User: The target is the protein component of ribonuclease P from Bacillota, part of the enzyme that trims precursor tRNAs. The binder is a 74-residue minibinder.

Target sequence: MRKSYRVKKETEFQQVFETRNSYANRQFVIYVLEKPGQPHFRVGISVGKKIGNAVARNWVKRRIRQSITELKPQLKQDADFLVIARPTVAGKSQAETKAYLSHALKLAHLLDND

Starting binder: QEVARLLAELRAAAEELGDPFQRFFERQQRRIERNPETLREVREGRADKPDSDAAFFSQLFRFAAARGSPLPLQ

Backbone model:
């Protein structure tokens, strides 16, 4: 479940990033690559140094991963996407992180609600 | 000098995006420095071409331009 849902290879990050298919709110930027026929989504998570030190960045990554796990049944399955954390998400709670991420994912047409 | 400023801006954006982008920037930077025409395309923001070097940096510029915005890019 964890590895097969993750975009980890640099070339795969590049593929999604180069689509130019991006959506953003104040806390997240989302890039989307549609993958017709793919059985389930894959997500790449990136958290930059402006968020904070390694401990702070790891907490943000963990909150994003938990949010994706909770949203998993609602997410579009035939896409790879990137979740890029912006500095304003530093220090936010799990509930706040999930709310901000859900909003960005809706903008990106990745959540099931129309 | 202008090239150096551009590359510094792109480096800062890649560092904000995280390690995968920073590693990719470092690899692509050397290729861009050897091919000035690619850099002009990046600066102009015209990365619709199949050339993956220009495409990456063009998207990095778009990210850098948007990173302070409180509003959706849509």

What is the site like?

Reply: It spans helices, strands and loops. The target offers hydrophobic and aromatic side chains such as F13, F17, V29, Y31 and I84, polar ones such as Q14, Q15 and S46, and charges of both signs, including E10, E18, R20 and K50. All structures and binding outcomes here are computational estimates, not measurements. Each design is compared with the parent, meaning the best design up to that point.

User: What does L17Q do in the binder's first helix?

Reply: It is computed to be unfavorable. A hydrophobic leucine becomes a polar amide, but neither the starting binder nor this design is placed reliably on the target, so contacts cannot explain the loss. L17 stays.

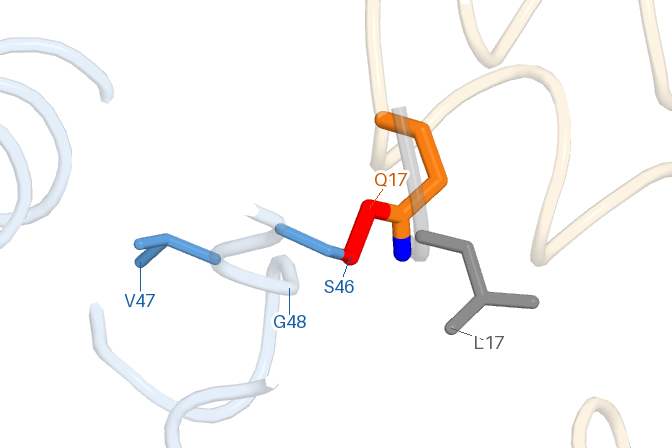
L17Q beside target S46, V47 and G48, with the old binder laid onto the new pose, the old side chain in gray, the new in orange and target residues in blue. In every panel, a dashed line is a polar contact in that particular model; the text counts only contacts that most of the models share.

User: And F56S, in helix 4?

Reply: This edit is also computed to be unfavorable. Serine puts a small hydroxyl group where a large aromatic ring sits in the parent. Losing nonpolar surface may matter, though the docking is uncertain with either residue.

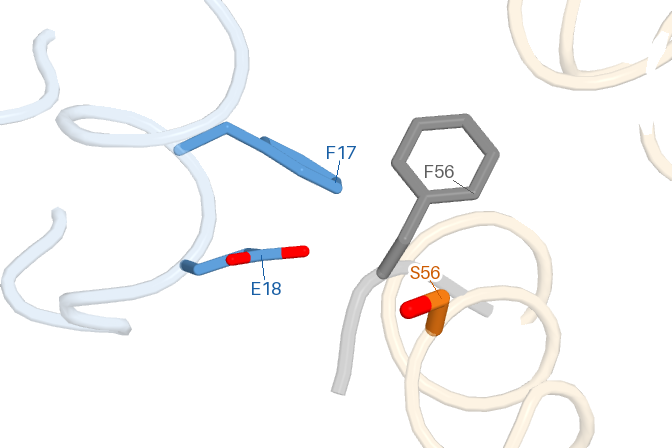
F56S, shown with target F17 and E18.

User: What about G18F, in the loop after helix 1?

Reply: The computed effect is unfavorable. Glycine allows backbone turns that phenylalanine adopts poorly, so the loop may be strained, but neither version has a dependable pose to support that inference.

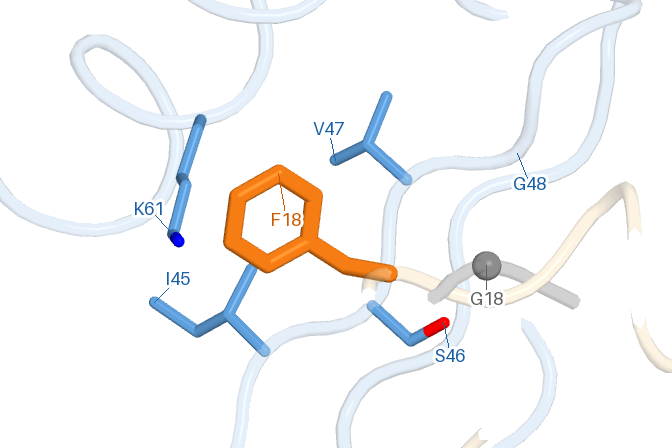
G18F with target I45, S46, V47, G48 and K61.

User: How does R27A fare in helix 2?

Reply: It is computed to be neutral. Trimming the long, positive side chain to a methyl group leaves the binder's placement unresolved, and the parent keeps R27.

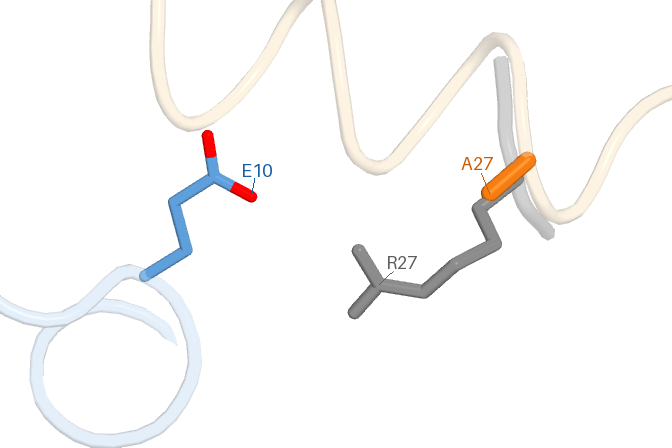
R27A and target E10.

User: What happens with Q59R, in helix 4?

Reply: Arginine here is computed to be unfavorable. It adds length and positive charge in place of a neutral amide. With no trustworthy placement before or after, no particular contact can be blamed.

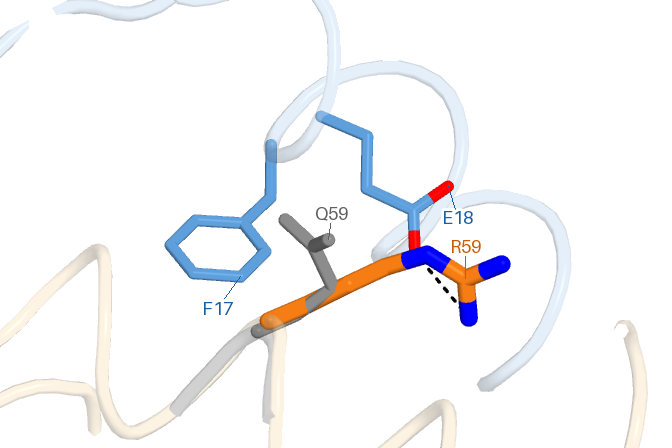
Q59R with target F17 and E18, the old binder superimposed on the new pose.

User: And F63Y, a turn further along?

Reply: The design is computed to be about level with the parent. It does take up a defined pose, in which the tyrosine, with its added hydroxyl, just grazes target V29 and Y31. That brings no clear predicted gain, so F63 stays.

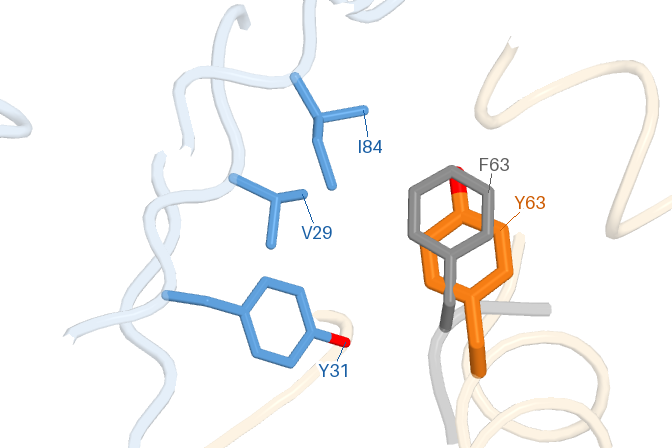
F63Y alongside target V29, Y31 and I84.

User: What does S69T do in the loop near the binder's C-terminus?

Reply: Its computed effect is neutral. Threonine keeps the hydroxyl and adds a methyl group, and the docking remains uncertain. The edit is not kept.

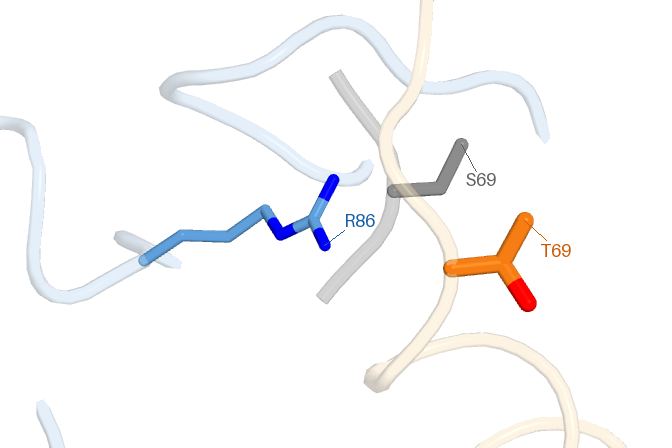
S69T, shown with target R86.

User: How about D48Y, in the loop before helix 4?

Reply: This too is computed to be neutral. With an aromatic ring replacing the carboxylate, the binder can be placed on the target, but Y48 makes no consistent contact with it. The starting binder remains the parent.

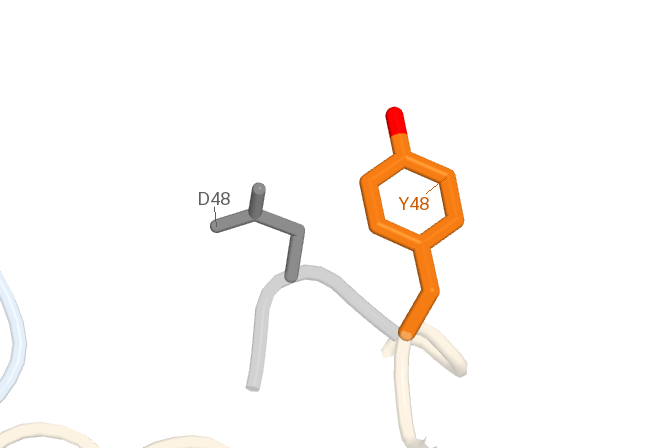
D48Y with the old binder laid onto the new pose and no target residue near enough to draw.

User: What about Q59E, in helix 4?

Reply: It is computed to be favorable, and this design becomes the parent. Where the glutamine version has no reliable placement, E59 lies against target F17, R20 and Y31, forming a salt bridge with R20 and a hydrogen bond with Y31. Glutamate is about the size of glutamine, so its negative charge is the likely advantage. That would also fit the poor result for arginine here.

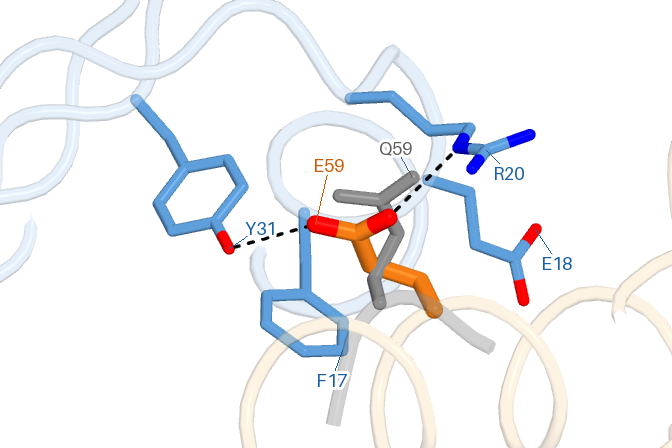
Q59E among target F17, E18, R20 and Y31.

User: What does E59I do to that parent?

Reply: Isoleucine is computed to be strongly unfavorable. It can form neither the salt bridge to target R20 nor the hydrogen bond to Y31, and the binder loses its defined pose. Hydrophobic bulk apparently cannot stand in for the carboxylate, even beside target F17. E59 stays.

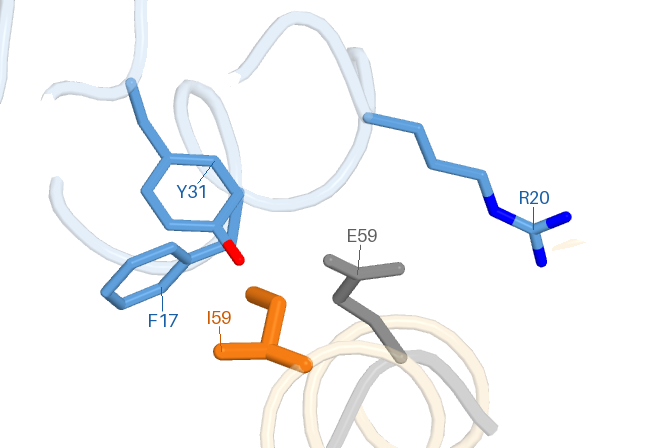
E59I with target F17, R20 and Y31.

User: And Q22W, in helix 2?

Reply: The edit is computed to be neutral. Glutamine and the much larger tryptophan both only brush target K49. A hydrogen bond appears between the backbones of binder E15 and target K49, but without a clear predicted benefit, so the parent keeps Q22.

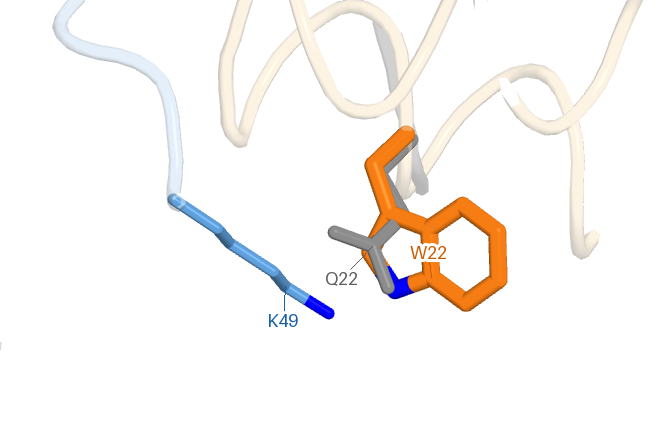
Q22W next to target K49.

User: How does R62D fare in helix 4?

Reply: Reversing this charge is computed to be unfavorable. Binder R62 hydrogen-bonds to the backbone of target R20, although that brings like charges close together. D62 forms a salt bridge with R20 instead, while the hydrogen bond from the backbone of binder F56 to target E18 disappears. The lost hydrogen bonds may outweigh the new charge pair, so a nearby like charge is not always worth reversing. R62 stays.

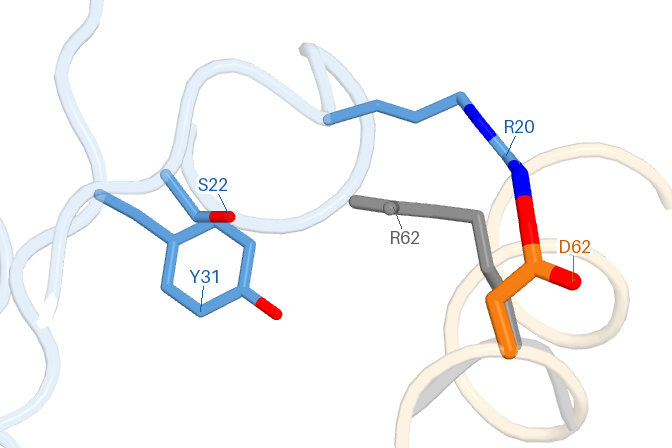
R62D with target R20, S22 and Y31.

User: What happens with F24L, in helix 2?

Reply: Leucine is computed to be favorable, and it joins E59 in the new parent. F24 rests against target Q14, whereas L24 touches both E10 and Q14. Elsewhere, binder F21 comes into contact with target S46, and binder Q28 gains a hydrogen bond to Q14. A smaller side chain that is still hydrophobic may let this helix seat more closely.

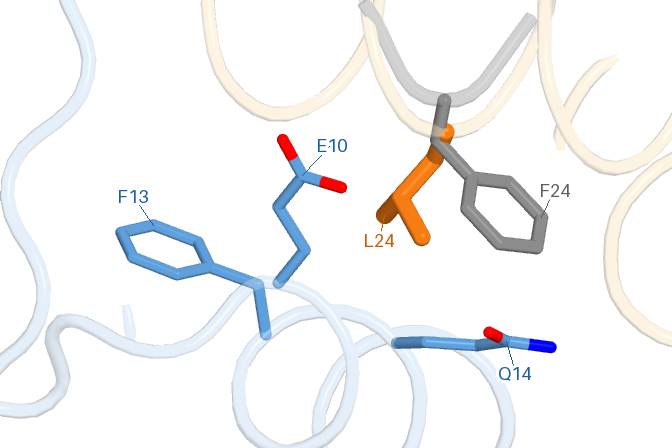
F24L beside target E10, F13 and Q14.

User: And L24K at the same position?

Reply: That design is computed to be unfavorable. Lysine keeps the contact with target Q14 but loses the one with E10, forming no salt bridge despite their opposite charges. Binder F21 also loses its contact with target S46, and binder Q28 its hydrogen bond to Q14. Taken with phenylalanine, this suggests a preference for a compact nonpolar shape. L24 stays.

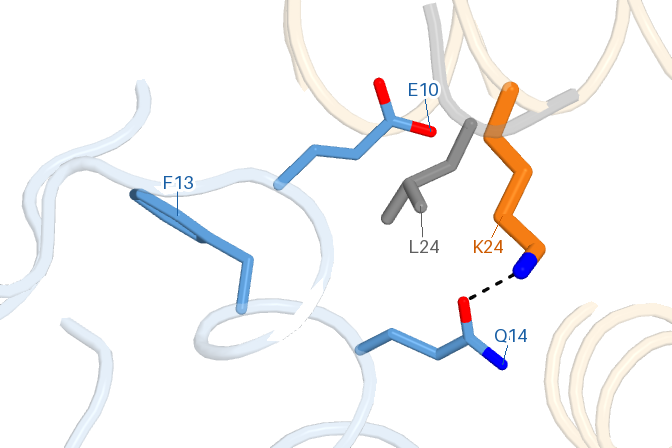
L24K, shown with target E10, F13 and Q14.

User: What does Q28K do, a turn along helix 2?

Reply: It is computed to be favorable and is carried forward. Both glutamine and lysine hydrogen-bond to target Q14, so the contacts that change lie elsewhere. Binder D51 gains hydrogen bonds to target Q15 and, through its own backbone, to E18. The backbone of binder S52 now bonds to target Q14, while that of binder F56 loses its bond to E18. The longer, charged donor may help the loop settle against the target helix, though the contacts do not show how.

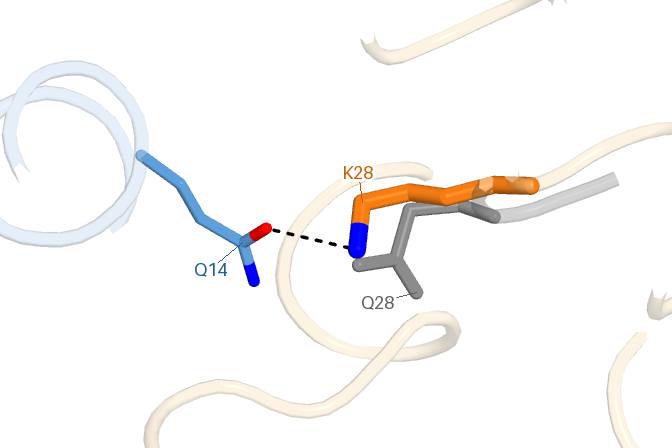
Q28K and target Q14.

User: What about L60R, in helix 4?

Reply: The computed outcome is strongly unfavorable. L60 sits against target F17, and with arginine the binder can no longer be placed reliably. The likely cost is putting a long, charged side chain into a nonpolar contact, which may also disturb the binder's own packing. L60 stays.

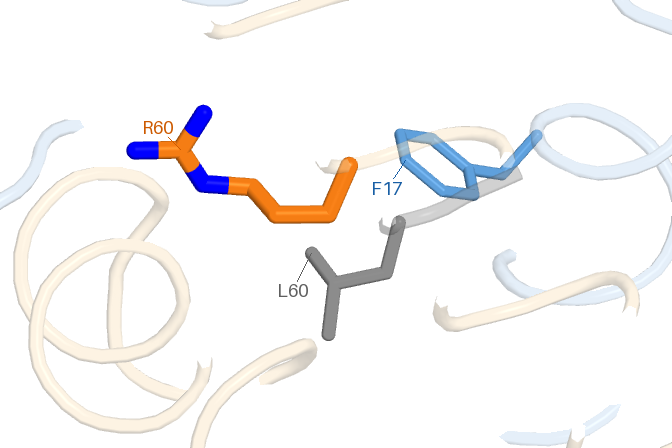
L60R beside target F17.

User: Which design is best overall?

Reply: The one combining Q59E, F24L and Q28K. It is computed to be far more favorable than the start, and its interface is predicted with confidence.

Final binder: QEVARLLAELRAAAEELGDPFQRLFERKQRRIERNPETLREVREGRADKPDSDAAFFSELFRFAAARGSPLPLQ

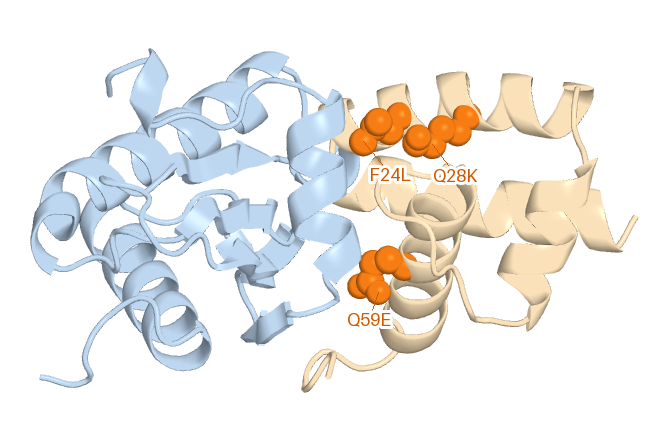
The whole final complex, with the target in pale blue, the binder in pale orange and side chains that differ from the start as orange spheres.

User: So what does this target want from a binder?

Reply: The predictions favor a hydrophobic center with well-placed polar partners around it. Binder L17, F21, F56 and L60 gather on target F17. L17 and F21 also reach target I84, while binder P20 and F21 cover target F13. These positions appear to need nonpolar side chains, which in hindsight fits the losses with L17Q, F56S and L60R.

Beside that center, the models favor glutamate at binder position 59 to meet target R20 and Y31, and arginine over aspartate at 62, where it reaches the backbone of R20 and also target S22. On helix 2, they favor a compact hydrophobic residue at 24, against target E10, and lysine at 28, bonding to target Q14. Binder D51 and S52 add hydrogen bonds along the same target helix. Salt bridges also join binder E16 to target K50 and binder R23 and R27 to target E10, but their value is uncertain: only R27 is edited, with a neutral result in a parent whose pose is unresolved.

The predictions argue against polar or charged residues in the hydrophobic center, losing the carboxylate at 59, replacing binder G18 with a bulky ring, and choosing a charge only because its opposite lies nearby. They show no clear gain from larger aromatic side chains at binder positions 22, 48 and 63, where those residues make little or no contact with the target.